Recognition of a TerB family protein by a helical minibinder

The starting design was an 87-residue minibinder that presented two helices and a loop to its target, a TerB family tellurite resistance protein from Ignavibacteriota. All structures were predicted, and every outcome rests on a computed assessment of the interface rather than a measurement.

Target sequence: MIPEFKSLNPEEAQLMLDAPALLTILIAGVEGEIDNKEKDWAVRIAQFRARDRHSIMQNYYEEVSGHFNETLESLLKTLPKDTEERSKYIINELKKINNIIPKLDKKFASEFYKGYLAFRVQVAKASGGLWGYGSISREEQKIIDMEILKPPKED

Starting binder: DEEEDEEFREVAREMLEMMLEDAEEYIKKLLKKRKLSKKEREELYERKAEGFYDFFSEEESSFTDILEKEISKFLKFLYYLIFVKFP

Backbone model:
């Protein structure tokens, strides 16, 4: 368990570690299947964040990126097969993170939330196959516009 | 401080390569369907170039300054794709 999760139980810690993979499936899989390019983009984003030497998120994203493909495969095997049921399940799981955030260091929680906001858009742009205007589909935009995680209460 | 950031820059370059590959695939498919005017190519370049910057600024606004050399290099490749490789 990484030090940043010392206040969490094992299930909460695992959900935090699963969150980027859950988001990837939710956004990139909103219209069905997720291909290897979308998976590659998601893990690369986590690797990029793990290499930012000025980020307090390094330990988190190092752990995420190190197990990302394993986590993704495990989730795809166990999540509902129907796309709409899968999306609803993932949204409900991610919403549990709102109860975890108050238990975390405030700066870590703030940086996690900023990363969550960016990650959604980055994954959606990757699944659209092109960066720039018109790369995010209408279905992906609906998910991005959803308030799944609330901003941390603080300054 | 370039050497302190080398691993960070390496991953950034790999991501820029992926963006460029996506742009090339898009341009090929578009040009198989129709010709583009010079003005349309300029607009395409501006849209795609904005995407390269937006990706990094969505992470952190300072990243476009930190990665200026890397982004600028790949924008030259993007220009080549849009105006030279597929005339």
């Amino acid at each position: 368990m990484i030090p940043e999760f010392k206040s969490l139980n094992p299930e909460e810690a695992q959900l935090m570690l699963d969150a980027p993979a859950l988001l990837t499936i939710l956004i990139a899989g909103v219209e069905g299947e997720i291909d290897n390019k979308e998976k590659d983009w998601a893990v690369r984003i986590a690797q990029f964040r793990a290499r930012d030497r000025h980020s307090i998120m390094q330990n988190y994203y190092e752990e995420v990126s190190g197990h990302f493909n394993e986590t993704l495969e495990s989730l795809l095997k166990t999540l509902p097969k129907d796309t709409e049921e899968r999306s609803k399940y993932i949204i409900n799981e991610l919403k549990k993170i709102n109860n975890i955030i108050p238990k975390l260091d405030k700066k870590f929680a703030s940086e996690f939330y900023k990363g969550y906001l960016a990650f959604r858009v980055q994954v959606a742009k990757a699944s659209g196959g092109l960066w720039g205007y018109g790369s995010i589909s209408r279905e992906e935009q609906k998910i991005i516009d959803m308030e799944i995680l609330k901003p941390p209460k603080e300054d | 401080d370039e050497e302190e950031d080398e691993e960070f820059r390496e991953v950034a370059r790999e991501m820029l390569e992926m963006m460029l590959e996506d742009a090339e695939e898009y341009i090929k498919k578009l040009l198989k369907k129709r010709k583009l005017s010079k003005k349309e190519r300029e607009e395409l370049y501006e849209r795609k170039a904005e995407g390269f910057y937006d990706f990094f600024s969505e992470e952190e606004s300072s990243f476009t300054d930190i990665l200026e050399k890397e982004i600028s290099k790949f924008l030259k490749f993007l220009y080549y794709l849009i105006f030279v490789k597929f005339p």

The binder's first helix ran along a target helix, placing M15, M18 and M19 against target W41. Binder F8, V11, M15, F56, F63 and L67 gathered around target F48, while binder F55 met target W41, Q122 and W131. Acidic binder residues formed salt bridges with basic target residues: E4 with R53, E7 with R51, E14 with R44, D22 and E25 with K37, E58 with K125, and E59 with R49. Each candidate was compared with the parent sequence, meaning the best design up to that point.

The first candidate, D54E/E59S, was predicted to bind more weakly. The longer E54 formed a salt bridge with target K125, but S59, in the binder's loop, lost the glutamate's salt bridge to target R49 and hydrogen bond to Q122. The new ion pair apparently did not make up for those losses.

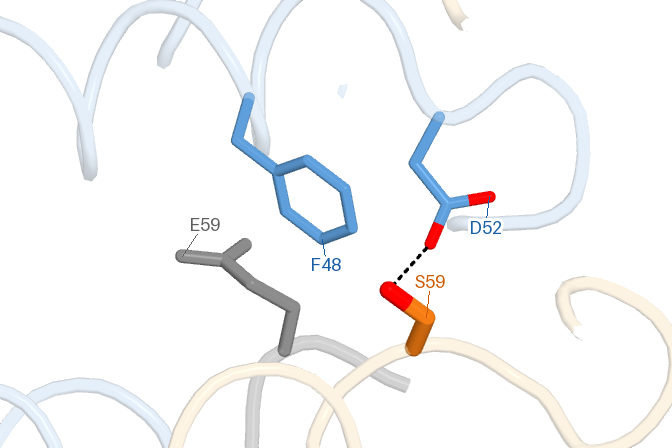
E59S near target F48 and D52, with the old binder overlaid on the new pose, the old side chain gray, the new one orange and target residues blue. In every panel, a dashed line is a polar contact in that particular model; some don't hold up in repeat predictions, and the text doesn't count them.

M19A/A23G, in the first helix, underperformed in silico. Binder M19 had lain against both target W41 and W131. Alanine kept the W41 contact but met W131 through a backbone hydrogen bond, and G23 only grazed that tryptophan. Less nonpolar surface against the rings, and glycine's poor fit to a helix, could both have contributed.

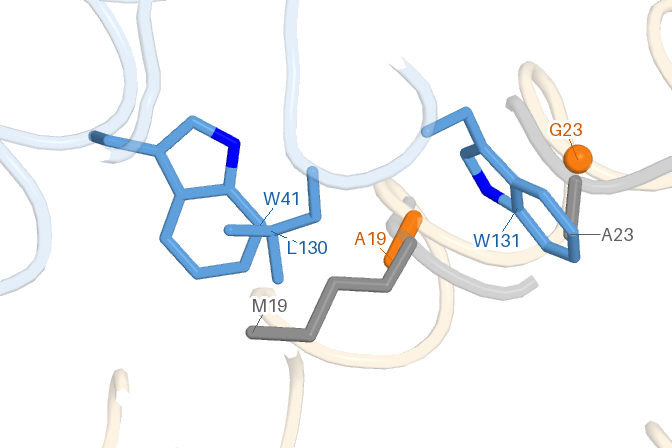
M19A/A23G with target W41, L130 and W131.

E50D/F56W, in the second helix, left predicted binding about the same. Binder position 50 gave up only a glancing contact with target Y133, and W56 rested against target F48 as phenylalanine had. The site seemed to accept a larger aromatic ring. The parent sequence was kept.

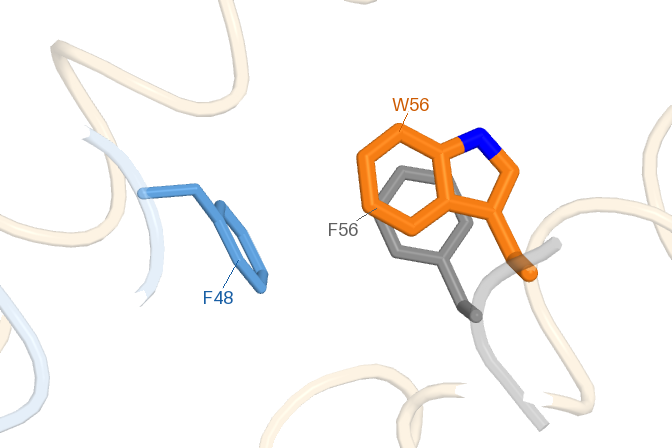
F56W beside target F48.

E50M/E59S was computed to be unfavorable. M50 made no lasting target contact, while S59 touched target F48 but again lacked the bonds to R49 and Q122. With two unfavorable candidates sharing E59S, the glutamate's reach and charge appeared important, although that change was never tested alone.

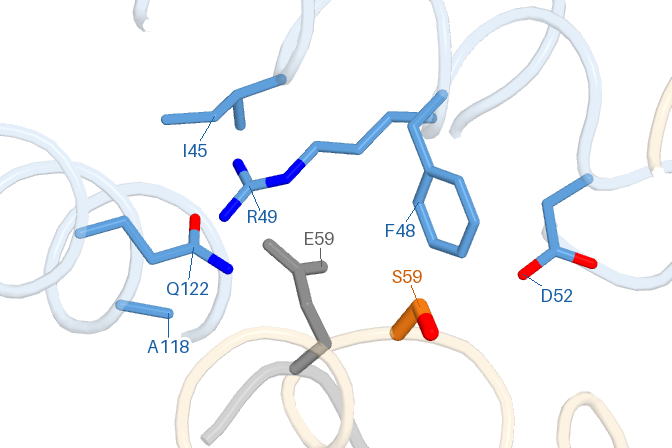
E59S among target I45, F48, R49, D52, A118 and Q122.

D5E/E50K performed much like the parent sequence in silico and was not adopted. Neither residue at binder position 5 engaged the target steadily, and K50 merely brushed target Y133, as glutamate had. Tolerance of a charge reversal suggested that position 50 lay at the margin of the interface.

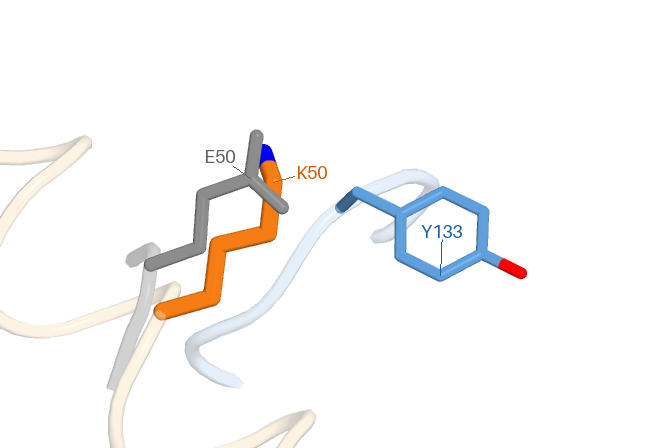
E50K near target Y133.

K48M/F63Y was predicted to stabilize the complex. In the binder's second helix, K48 had hydrogen bonded to the backbone of target W131, whereas the uncharged M48 nestled against that residue. Binder A23 and Y26 also gained contact with W131. In the binder's loop, position 63 moved from target F48 to D52 and H54, a more polar setting that may have suited tyrosine. Either change could have supplied the gain, and both entered the new parent sequence.

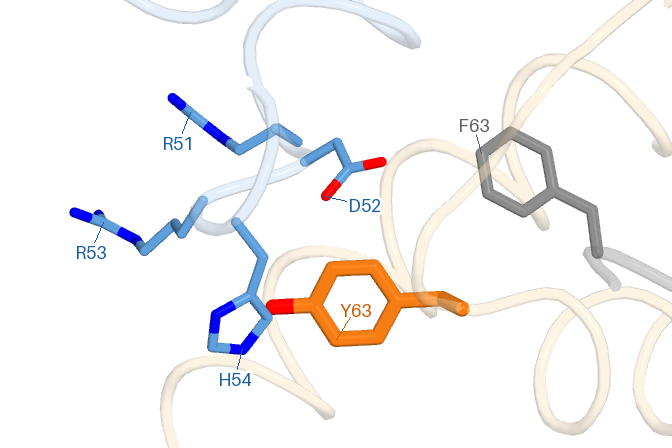
F63Y with target R51, D52, R53 and H54.

F56K/S62P was predicted to destabilize the complex. Lysine lost the contact that binder F56 had made with target F48. In the binder's loop, S62 had hydrogen bonded to target D52 through both backbone and side chain; proline, with neither an amide hydrogen nor a hydroxyl, retained only the contact with target H54. Either loss could explain the result.

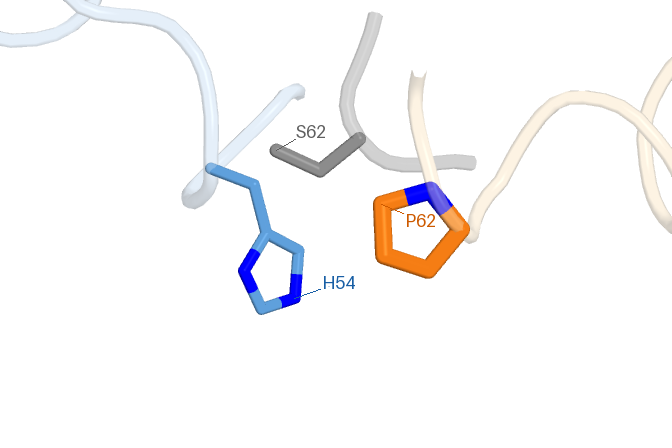
S62P beside target H54.

E4P/D22R, in the first helix, underperformed in silico. P4 lost touch with target R53, although binder D5 gained a salt bridge there. D22 had paired with target K37 and hydrogen bonded to W131, while arginine lay against W131 and bonded to the backbone of target A126. Replacing an acid with a base near K37 was a plausible cost.

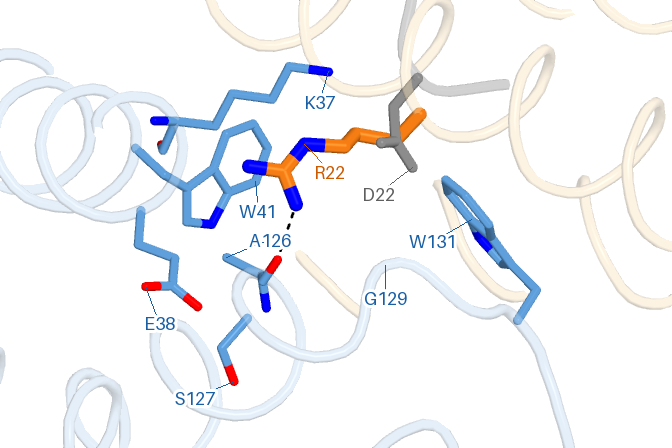
D22R among target K37, E38, W41, A126 and W131.

R47E/M48F made little difference to predicted binding. Binder E47 lacked the arginine's hydrogen bond to the backbone of target W131, while the new phenylalanine kept methionine's contact with that tryptophan. These second-helix positions seemed tolerant, unless the effects had canceled, and the parent sequence stayed as it was.

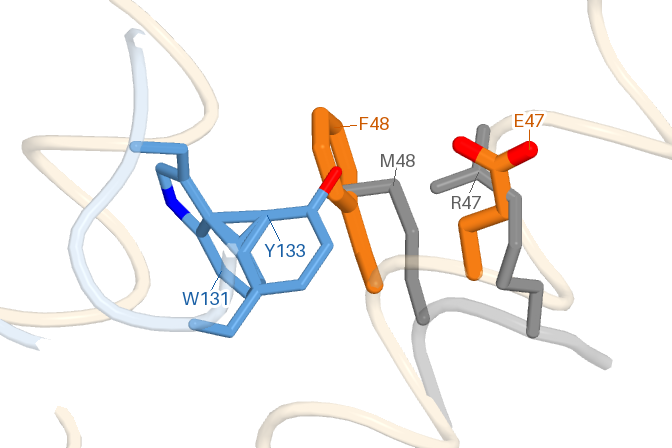
R47E/M48F with target W131 and Y133.

F52A/Y63Q outperformed the parent sequence in silico. Binder A52, in the second helix, still touched target W131 despite its much smaller side chain. Q63 exchanged tyrosine's contacts with target D52 and H54 for a hydrogen bond to the backbone of R53. Binder D5 also formed a salt bridge with target R53, as E7 switched from R53 to R51. Extra room near the tryptophan or a better polar match in the loop may have helped. Both changes were carried forward with K48M.

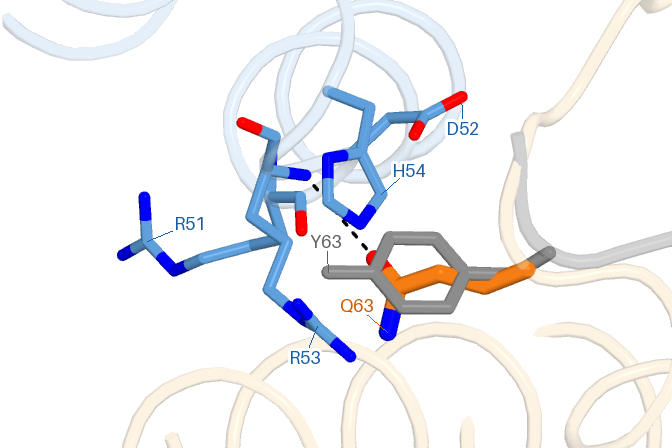
Y63Q with target R51, D52, R53 and H54.

G51K/Q63Y was predicted to bind more weakly. In place of a glycine that scarcely reached target W131, binder K51 leaned on that residue and hydrogen bonded to the backbone of target G132. Y63 returned to target D52 and H54, giving up the bond to R53, and the recently gained salt bridges of binder D5 and E7 disappeared. This was consistent with a preference for glutamine at 63, though the lysine might also have been responsible.

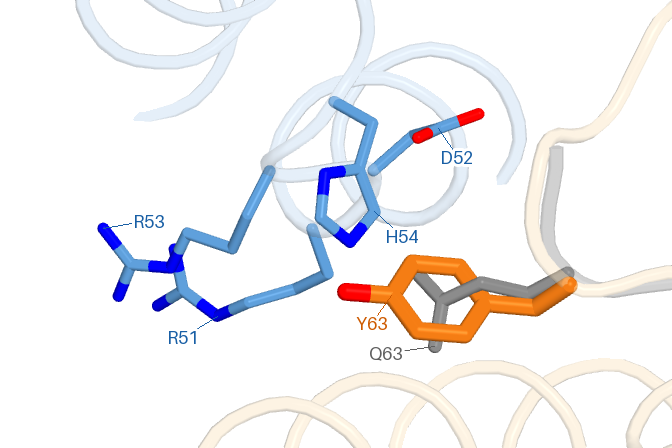
Q63Y with target R51, D52, R53 and H54.

G51K/E58Q was computed to be strongly unfavorable. Binder K51 made the same new contacts as before. Q58, at the end of the second helix, still lay against target A118, V121 and Q122 but could not form the salt bridge to K125. Losing an acid while adding a base plausibly suited this positively charged surface poorly.

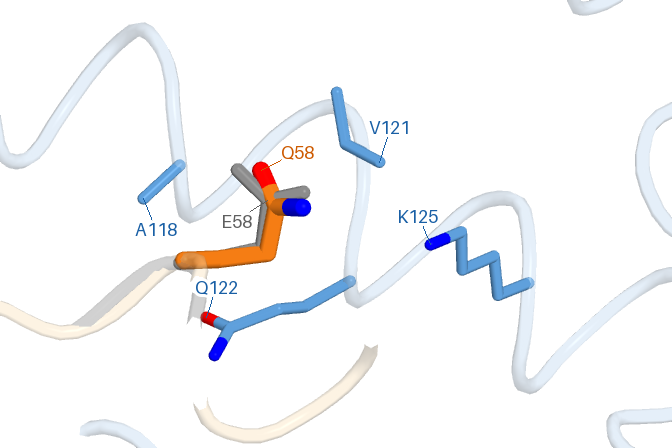
E58Q with target A118, V121, Q122 and K125.

S61Y/L67H was predicted to destabilize the complex substantially. Binder S61 had touched target F48 and hydrogen bonded to D52, but tyrosine only skimmed D52, and neighboring binder S62 lost its backbone bond to that aspartate. In the third helix, H67 lost leucine's contact with target F48. The loop may have needed a small residue, and the ring a nonpolar partner.

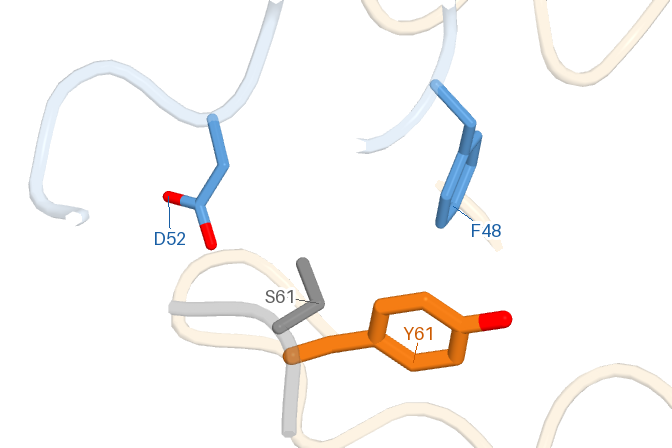
S61Y near target F48 and D52.

E7K/M48E was computed to be roughly neutral and was not retained. Binder K7 stayed against target R51 without the salt bridge. E48 lost methionine's contacts with target L130 and Y133 but hydrogen bonded to the backbone of W131. The contacts did not explain why these losses cost so little, and the result argued against a strict need for a hydrophobic residue at binder position 48.

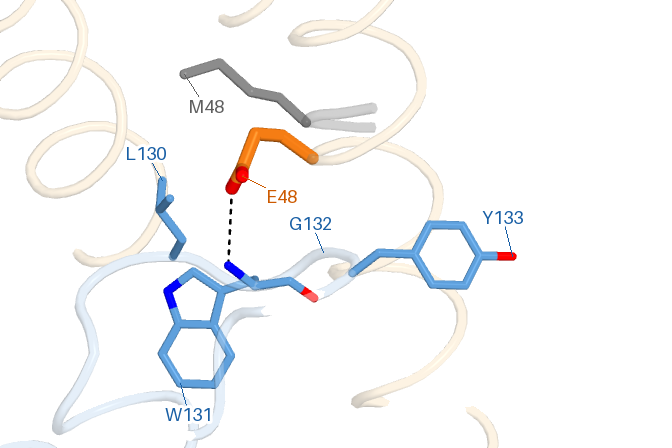
M48E with target L130, W131, G132 and Y133.

A52N/F56L underperformed by a wide margin in silico. The complex could not be modeled reliably, so the new contacts were unknown. In the parent sequence, binder A52 had met target W131 and F56 had met target F48. A polar amide at the first site or loss of the aromatic ring at the second might have disturbed the fit.

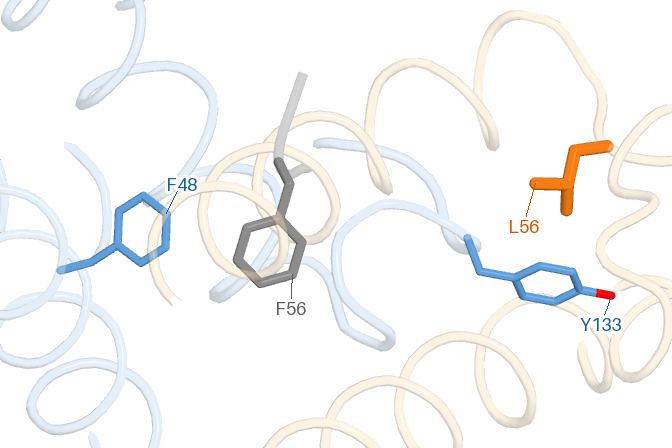
F56L with target F48 and Y133, the candidate overlaid on the parent's pose.

A23P/D54Y was predicted to bind far more weakly, and its position on the target was too uncertain to interpret. Binder A23 had rested against target W131, while D54 had been only marginally in contact with K125. Proline could have distorted the first helix, though an effect of the bulky tyrosine could not be excluded.

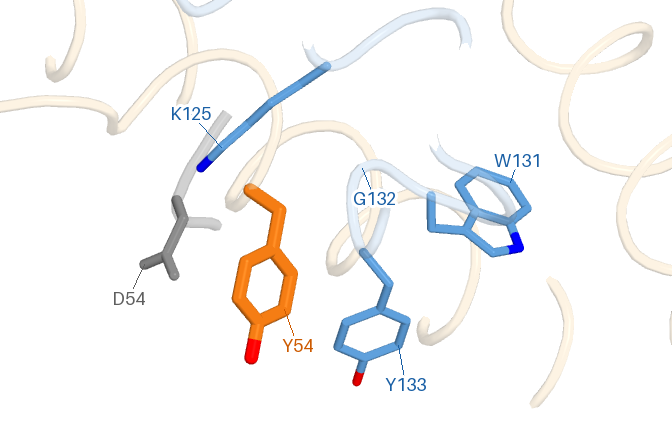
D54Y with target K125, W131, G132 and Y133.

E60F/S61D was computed to be highly unfavorable. Binder E60 had formed a salt bridge with target K114, despite lying near the like-charged E111, and S61 had engaged target F48 and D52. Neither replacement held a steady target contact. Besides the lost bonds, repulsion between binder D61 and target D52 may have dislodged the loop.

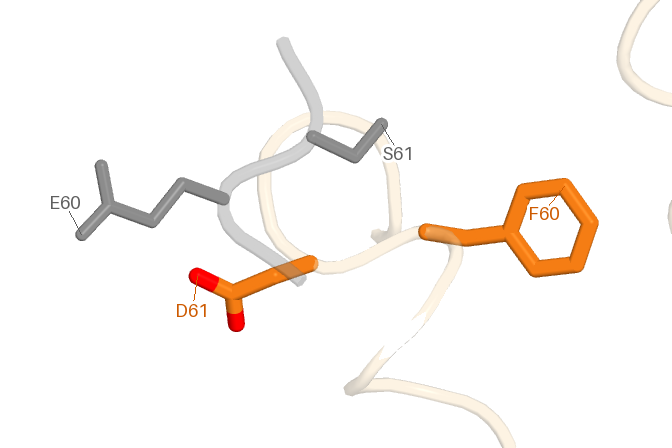
E60F/S61D, with the parent overlaid on the new pose.

The best design overall came from the F52A/Y63Q candidate and differed from the start by K48M/F52A/F63Q. It was predicted to bind far more tightly than the starting design, with a confidently modeled interface.

Final binder: DEEEDEEFREVAREMLEMMLEDAEEYIKKLLKKRKLSKKEREELYERMAEGAYDFFSEEESSQTDILEKEISKFLKFLYYLIFVKFP

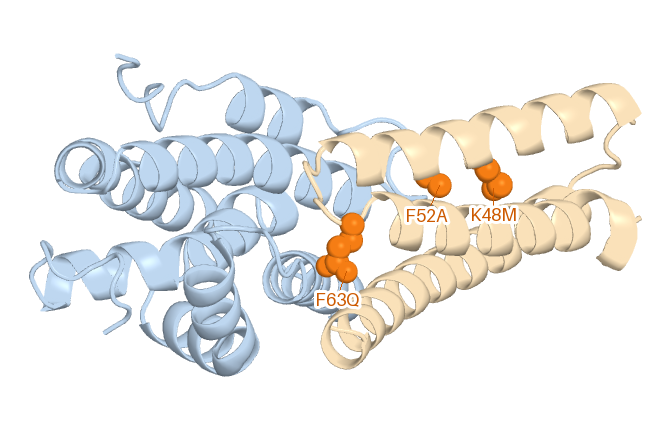
The final complex, with the target pale blue, the binder pale orange and side chains that differ from the start as orange spheres.

Because changes came in pairs, the preferences of single positions remain inferences. The predictions favored nonpolar cover for the target's aromatic residues. Binder F8, V11, M15, F56 and L67 surrounded target F48, with an aromatic ring apparently preferred at 56, while binder M15, M18, M19 and F55 covered target W41. Around target W131, the best design combined M19 and F55 with alanines at 23 and 52. It carried methionine at 48, although candidates with phenylalanine or glutamate there did about as well.

Around these patches, the predictions favored acidic binder residues facing the target's bases, notably E58 with K125, E59 with R49, D22 with K37 and E60 with K114. The binder's loop did best with small hydrogen-bonding serines at 61 and 62 against target D52, and glutamine at 63 reaching the backbone of R53. Binder position 50 and the salt bridge from E7 appeared less demanding. The predictions argued against removing those main acidic partners, placing bulk or negative charge at 61, introducing lysine at 51 or proline at 23 or 62, and stripping nonpolar side chains from around target F48.